The target was a bromo domain-containing protein from leotiomyceta.

Target sequence: MRMASVDDLMRSNLEWKNGVKPIDALTVPAIRASGWSPAMDELARQPRHGPNYNQLLHLLNDMQNHASAWPFLIPVNKDDVADYYDVIKEPMDLSTMEVKLEADQYATPEDFTRDAKLVFDNCRKYNNETTPYAKSANKLEKFMWAQIKAIPEWSHLEP

Starting nanobody (VHH), numbered sequentially along the chain: QVQLVESGGGLVQAGGSLRLSCAASGFTFSDYINWWYRQAPGKEREWVAAIFGEKDRTWYADSVKGRFTISRDNAKNTVYLQMNSLKPEDTAVYYCNVSRTPYPDSKGAYWGQGTQVTVSA

In silico complex, binder last:
């Protein structure tokens, strides 16, 4: 999903934990006396990304651009698919993974592959194995692991 | 209330090009995934291309990648499929679909009536 879509999700009050709150406990006069400015505070509060961010972002973008990604682009809307959330207790999708990556919620590549496993396993749980949805999950999962194995620092990871 | 109308189909020789349009009314495109599907005689409907998101990220089936380009104009509520290097195997009725889920038959998904594309040898 695109960066503006991530910003919209964060602004919609869904992701108010961690990394969002500027100067809640500070007083304006003390802050100004210190030489602080709103521009300095905004810069200091911008998230810094972890060491895996660039590799995970590249991997996620490659997955999102893969021909088999079409079933996994956004969350399944519960109003549009009546029983989905009765069957699937831990929903996951590629746009949600992008939001989590931008919020530094993937400390290790294993954290990322755990969420990716949810995307694929949920699909195979909800859909019959003969459907194009389940077949797409198989293809995209195979693609993801091939990309991971090509990264020397991550070549030890197992499905 | 919601209506999708495809146009731009026709008869074309192999190697030729066509541009399909799907005009929408009754909703705002930017919150939906726009899909193109096709169905050849005697075959199941198959996915061709999708476009979604603020920067119009696109996806293509392997059979059309490099030859087809999906695009959209949200101000005109219209999605396009530019089809180049057409092959007889591309002969099908082409359908546009809009949905907020990847499941084209979900509640709240909308289909157009289709436009015929015929590619002669």
């Amino acid at each position: 999903m695109r960066m503006a879509s991530v910003d919209d999700l964060m602004r919609s009050n869904l992701e108010w934990k961690n990394g969002v709150k500027p100067i809640d406990a500070l007083t304006v006069p003390a802050i100004r006396a210190s030489g602080w400015s709103p521009a300095m505070d905004e810069l200091a509060r911008q998230p810094r990304h972890g060491p895996n961010y660039n590799q995970l972002l590249h991997l996620l973008n490659d997955m999102q651009n893969h021909a088999s990604a079409w079933p996994f682009l956004i969350p399944v809307n519960k109003d549009d698919v009546a029983d989905y959330y009765d069957v699937i207790k831990e929903p996951m999708d590629l746009s949600t993974m992008e939001v989590k990556l931008e919020a530094d919620q993937y400390a290790t590549p294993e954290d990322f592959t755990r969420d990716a496993k949810l995307v694929f396993d949920n699909c195979r749980k909800y859909n019959n194995e003969t459907t194009p949805y389940a077949k797409s999950a198989n293809k995209l999962e195979k693609f993801m692991w091939a990309q991971i194995k090509a990264i020397p620092e991550w070549s030890h990871l197992e499905p | 209330q919601v209506q999708l109308v495809e146009s731009g189909g026709g008869l074309v020789q192999a190697g030729g090009s066509l541009r399909l349009s799907c005009a929408a009314s009754g909703f705002t495109f930017s919150d939906y995934i726009n899909w193109w599907y096709r169905q050849a005689p005697g075959k199941e409907r198959e996915w061709v291309a999708a476009i979604f998101g603020e920067k119009d990220r696109t996806w293509y089936a392997d059979s059309v990648k490099g030859r087809f380009t999906i695009s959209r104009d949200n101000a005109k509520n219209t999605v396009y499929l530019q089809m180049n290097s057409l092959k007889p195997e591309d002969t099908a009725v082409y359908y546009c679909n809009v949905s907020r889920t990847p499941y084209p038959d979900s509640k709240g998904a909308y289909w157009g009536q289709g436009t015929q594309v015929t590619v002669s040898a």

Every structure described here was a computer model, and every binding outcome was predicted from those models rather than measured.

## Mutant 1: position 100

Changing R to H at position 100 in CDR3 of the binder produced predicted binding equivalent to that of the parent, here the starting design. R100 had formed a salt bridge with target D80. Histidine hydrogen-bonded to D80 instead and lay against both it and target N77, apparently an adequate substitute. Elsewhere, binder P104 gained contact with target Y133, while binder R57 lost hold of target Q64 and N65. The parent was kept.

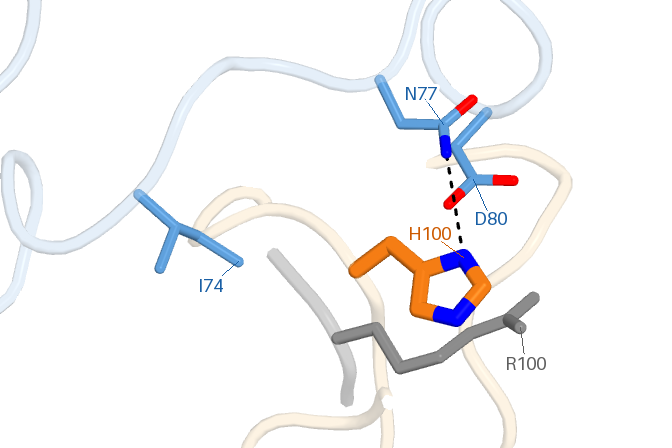
R to H at position 100, with the old side chain in gray, the new one in orange and target I74, N77 and D80 in blue. Here and below, any dashes link polar atoms that lie close in one sampled model; the text follows the consensus of the predictions, so the two can differ.

## Mutant 2: positions 57 and 59

This mutant combined R to Y at position 57 with W to A at position 59, both in CDR2, and the predicted effect on binding was unfavorable. R57 had touched target Q64 and hydrogen-bonded to N65. W59 had bonded to the backbone of target Q64 and rested against that residue and L73. The mutant could not be placed reliably on the target. Losing a positive charge and a large ring may both have mattered, but their effects could not be separated. Both changes were dropped.

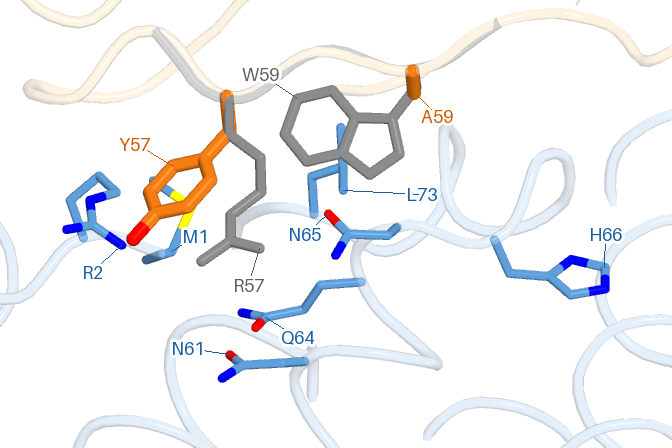
R to Y at position 57 and W to A at position 59, laid onto the parent's pose near target Q64, N65 and L73.

## Mutant 3: position 59

With W to N at position 59 alone, the binder's modelled grip on the target tightened. Asparagine gave up the ring's packing against target Q64 and L73, but kept the hydrogen bond to the Q64 backbone and added one to the backbone of H66. Binder R57 also traded its bond to target N65 for a salt bridge with E98. The gain plausibly came from these polar contacts, since a small amide suits exposed backbone where a helix gives way to a loop. This mutant became the parent.

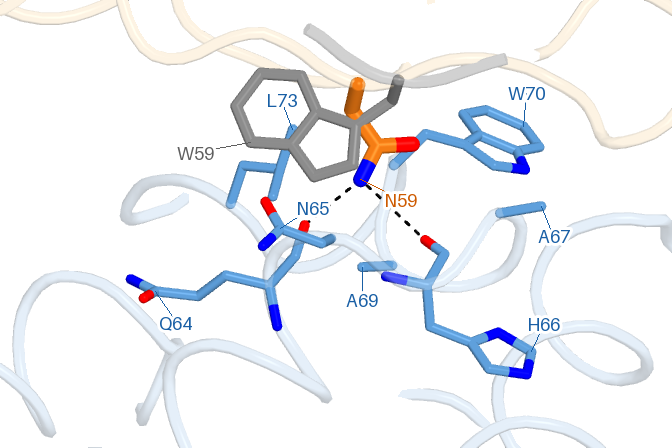
W to N at position 59, beside target Q64, H66 and L73.

## Mutant 4: position 104

As far as predicted binding went, P to M at position 104 in CDR3 was neutral. Proline had only grazed target Y133, whereas the methionine backbone hydrogen-bonded to it. Neighboring binder Y103 also gained contact with target V81 and Y84. These additions brought no clear benefit, perhaps because removing proline made the loop less rigid. The change was not kept.

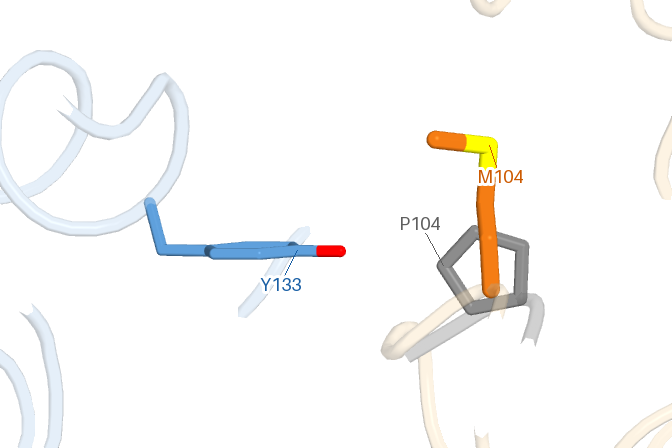
P to M at position 104, beside target Y133.

## Mutant 5: position 108

With G to N at position 108 in CDR3, affinity was expected to increase. Glycine, having no side chain, had scarcely reached target D80. Asparagine lay against D80 and hydrogen-bonded to it. An amide is a good donor to a carboxylate, and this extra partner for an acid already held by binder R100 probably explained the gain. The change was carried forward.

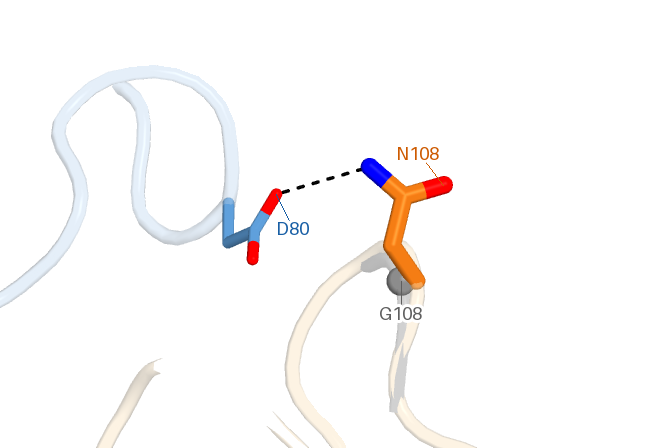
G to N at position 108, beside target D80.

## Mutant 6: position 59

Changing N to Y at position 59 produced looser predicted binding than the parent's. Tyrosine kept the bond to the backbone of target Q64 and leaned on W70 and L73, but lost the bond to H66. Binder Y103 gained contact with target V76, while binder N108 no longer packed against target D80. The ring's new contacts apparently did not repay what was lost. N59 stayed.

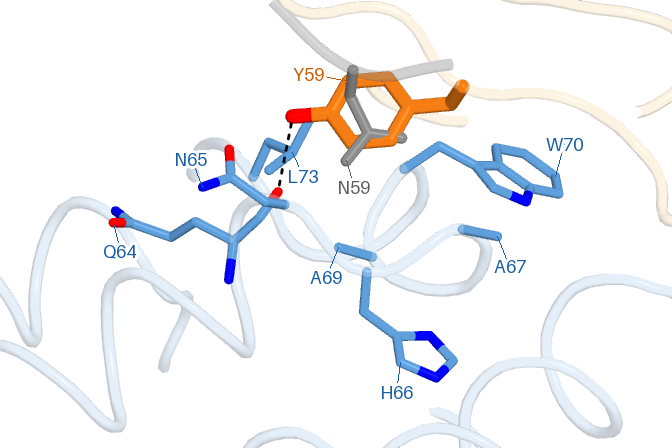
N to Y at position 59, near target Q64, H66, W70 and L73.

## Mutant 7: positions 59 and 100

Pairing N to I at position 59 with R to K at position 100 had a strongly unfavorable effect on predicted binding. Isoleucine touched target N65, H66, A67, A69 and W70, but its side chain could not make asparagine's hydrogen bonds. Lysine kept the positive charge yet lost the salt bridge to target D80, only brushing the surrounding loop. Binder Y103 gained contact with target V81 as binder T101 lost it. Polar anchors had gone from both CDR2 and CDR3, so neither change could be blamed alone. Both were dropped.

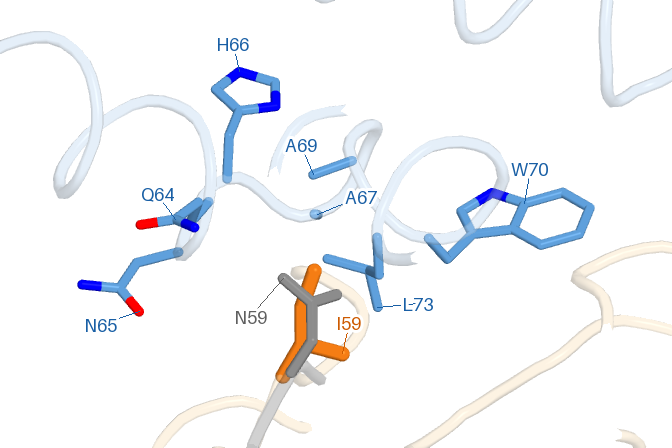
N to I at position 59, beside target N65, H66, A67, A69 and W70.

## Mutant 8: positions 33 and 101

With I to V at position 33 in CDR1 and T to L at position 101 in CDR3, the modelled grip loosened sharply. I33 had rested on target I74, and T101 on target V81. The mutant had no dependable pose in which to inspect their replacements. The larger leucine may have crowded the target loop, but a contribution from valine could not be excluded. The parent was unchanged.

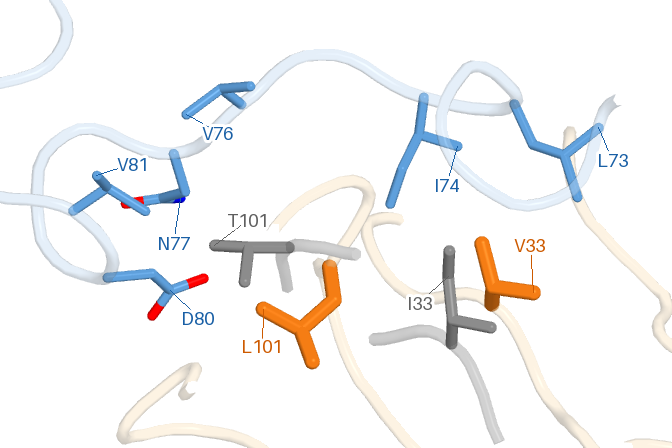
I to V at position 33 and T to L at position 101, near target I74, V76 and V81.

## Mutant 9: position 33

For predicted binding, I to T at position 33 was beneficial. Threonine made only glancing contact with target I74, where isoleucine had packed, so the local contacts did not explain the gain. In CDR3, however, T101 met target N77, and the P102 backbone hydrogen-bonded to target Y133. The smaller residue may have let that binder loop settle differently. This mutant became the parent.

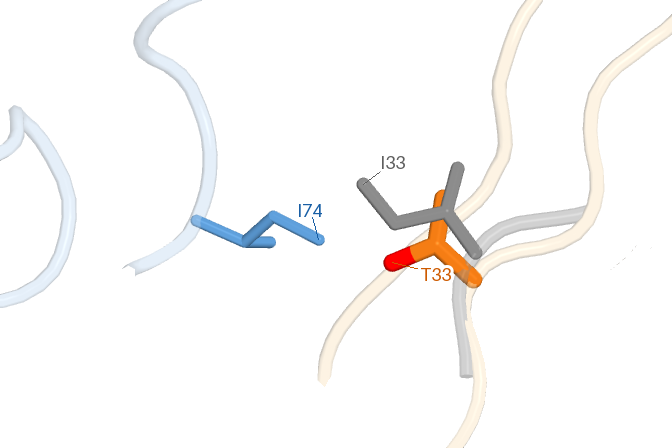
I to T at position 33, beside target I74.

## Mutant 10: position 106

After S to Q at position 106 in CDR3, affinity was expected to fall steeply. Serine had sat against target D80, whereas the longer glutamine lay on V81. Binder T101 lost contact with target V76 and N77, and binder P102 lost its bond to target Y133. New contacts from binder R100 to target D80 and binder Y103 to target Y84 did not compensate. The extra length probably displaced CDR3, and S106 was retained.

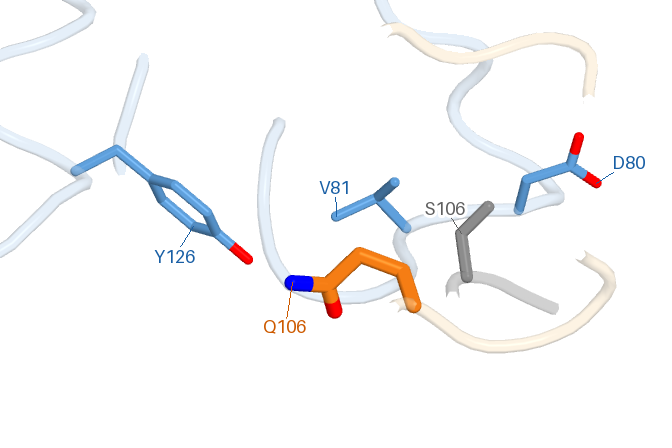
S to Q at position 106, near target D80, V81 and Y126.

## Mutant 11: positions 29 and 59

Changing F to V at position 29 in CDR1 together with N to W at position 59 produced tighter predicted binding. Neither residue at position 29 made lasting contact with the target. Tryptophan gave up asparagine's bonds to the target backbone but spread across Q64, L73, I74 and S95. Binder T33 and W35 closed onto target I74, and W35 also met L73. Some contacts were lost, including binder F52 with target L73 and binder P102 with target Y133.

Tryptophan had been outdone by asparagine in mutant 3, but it now reached I74 and S95, which it had not done at the start. Its value therefore seemed to depend on its surroundings, possibly the smaller T33 or an indirect effect of V29. Neither change was isolated, and both were carried forward.

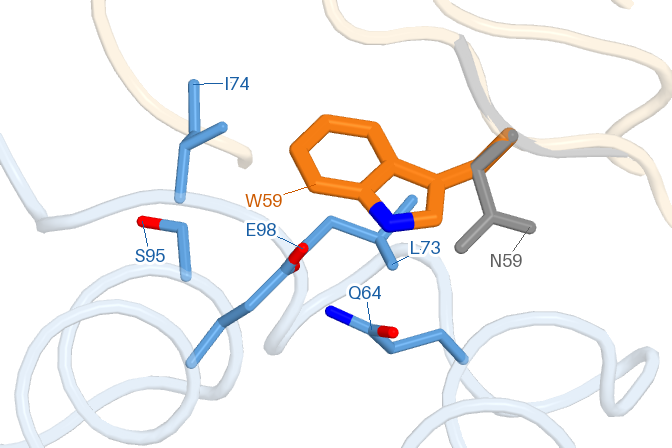
N to W at position 59, with the old binder laid onto the new pose near target Q64, L73, I74 and S95.

## Mutant 12: position 57

The change of R to G at position 57 was highly unfavorable for predicted binding. Arginine had hydrogen-bonded to target Q64 and formed a salt bridge with E98. Glycine could do neither, and no trustworthy pose emerged. This suggested that R57 anchored CDR2 to the target's helices, although added backbone flexibility may also have hurt. R57 stayed.

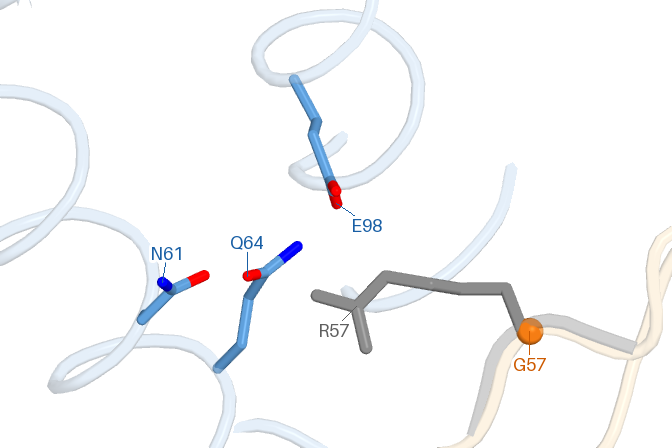
R to G at position 57, laid onto the parent's pose near target N61, Q64 and E98.

## Mutant 13: positions 100 and 102

With R to S at position 100 and P to D at position 102, the modelled grip loosened greatly. R100 had lain on target N77 and paired with D80, while P102 had nestled among target P71, I74 and V76. The mutant's placement was uncertain. Serine was probably too short to reach D80, and aspartate would have brought charge to a nonpolar patch. Either could have accounted for the loss, and neither was kept.

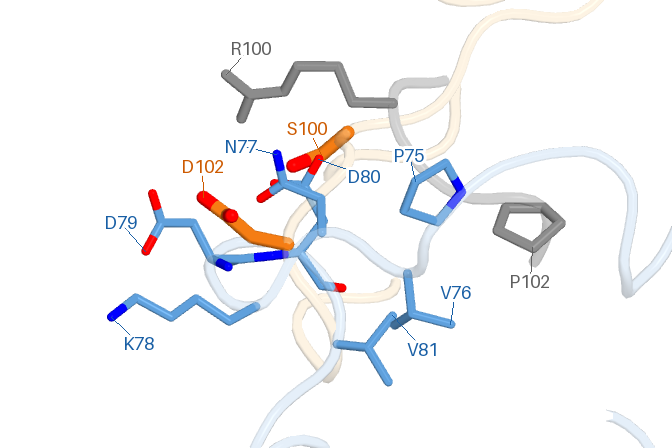
R to S at position 100 and P to D at position 102, laid onto the parent's pose near target V76, N77 and D80.

## Mutant 14: positions 52 and 101

As far as predicted binding went, F to M at position 52 in CDR2 with T to M at position 101 was severely detrimental. F52 had covered target I74, and T101 had fitted against target V76 and V81. Modelling gave no convincing complex. As in mutant 8, a longer residue at position 101 accompanied a large loss, hinting at limited room, but again a second change clouded the inference. Both changes were discarded.

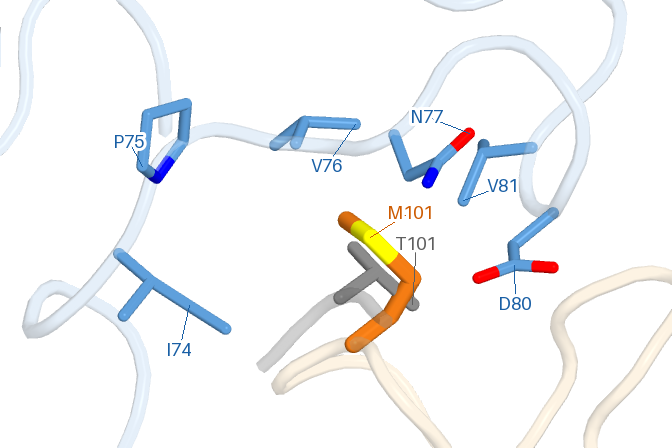
T to M at position 101, near target V76, N77 and V81.

## Mutant 15: position 59

With W to Y at position 59, affinity was expected to decrease markedly. Tyrosine still touched target Q64 and L73 but no longer reached I74 or S95. Binder R57 lost its bond to target Q64, and binder T101 left target V76, although a few contacts formed elsewhere. Taken with mutant 6, this suggested that tyrosine matched neither asparagine's hydrogen bonding nor tryptophan's breadth. W59 was retained.

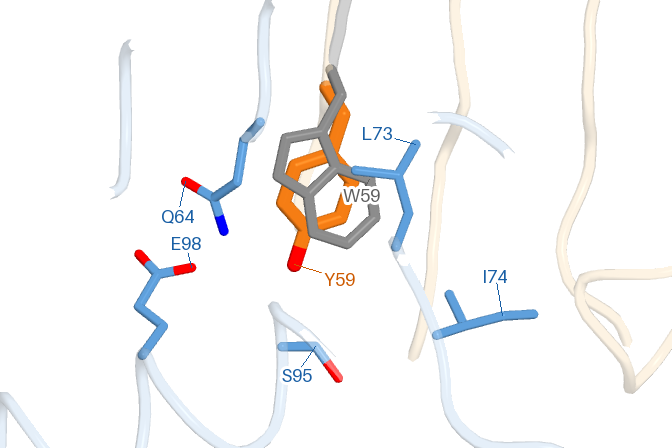
W to Y at position 59, near target Q64, L73, I74 and S95.

## Mutant 16: position 102

Changing P to T at position 102 produced much looser predicted binding. Proline had fitted against target P71, I74 and V76, and without it the binder had no well-defined pose. Its ring probably supplied both a nonpolar surface and a constraint on the shape of CDR3, which neither threonine nor the aspartate of mutant 13 could reproduce. The parent was kept.

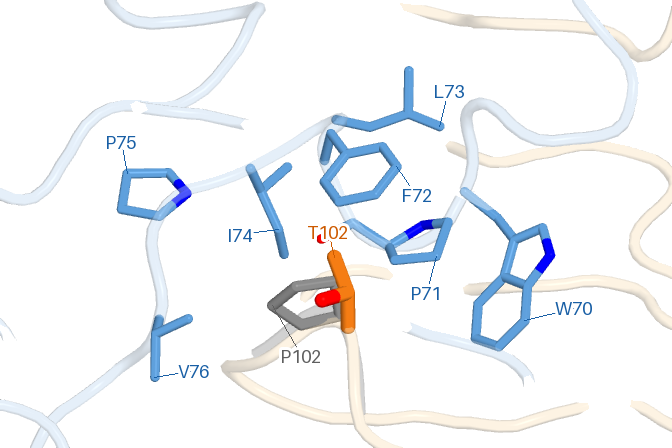
P to T at position 102, laid onto the parent's pose near target P71, I74 and V76.

## The resulting design

The best design was mutant 11, predicted to bind far better than the start and modelled with high confidence at the interface. It carried F to V at position 29, I to T at position 33 and G to N at position 108, with position 59 back at tryptophan.

Final sequence: QVQLVESGGGLVQAGGSLRLSCAASGFTVSDYTNWWYRQAPGKEREWVAAIFGEKDRTWYADSVKGRFTISRDNAKNTVYLQMNSLKPEDTAVYYCNVSRTPYPDSKNAYWGQGTQVTVSA

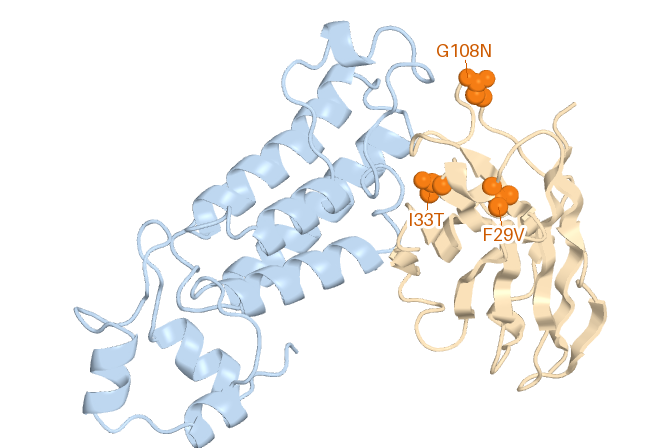
The final complex, with the target in pale blue, the binder in pale orange and side chains that differ from the start as orange spheres.

## What the predictions favored

The predictions favored nonpolar cover for the target loop from W70 to V76, supplied by binder W35, Y37, W47, F52, W59 and P102. Proline was preferred at position 102, and the smaller threonine over isoleucine at position 33. Position 59 did best with asparagine bonding to the target backbone or, in the later context, tryptophan reaching target I74 and S95.

They also favored polar partners for the target's acids: R57 for E98, and R100 and N108 for D80, which the binder's K107 also held through its backbone. Histidine was tolerated at position 100. Binder Y103 lay among target V81, Y126 and Y133 and hydrogen-bonded to N127, but was never varied.

The single changes to avoid were glycine at position 57, tyrosine at 59, threonine at 102 and glutamine at 106. Longer residues at 101, lysine or serine at 100, methionine at 52 and isoleucine at 59 were suspect, though tested only alongside other changes. Added contacts alone did not ensure better predicted binding, especially when existing anchors were lost.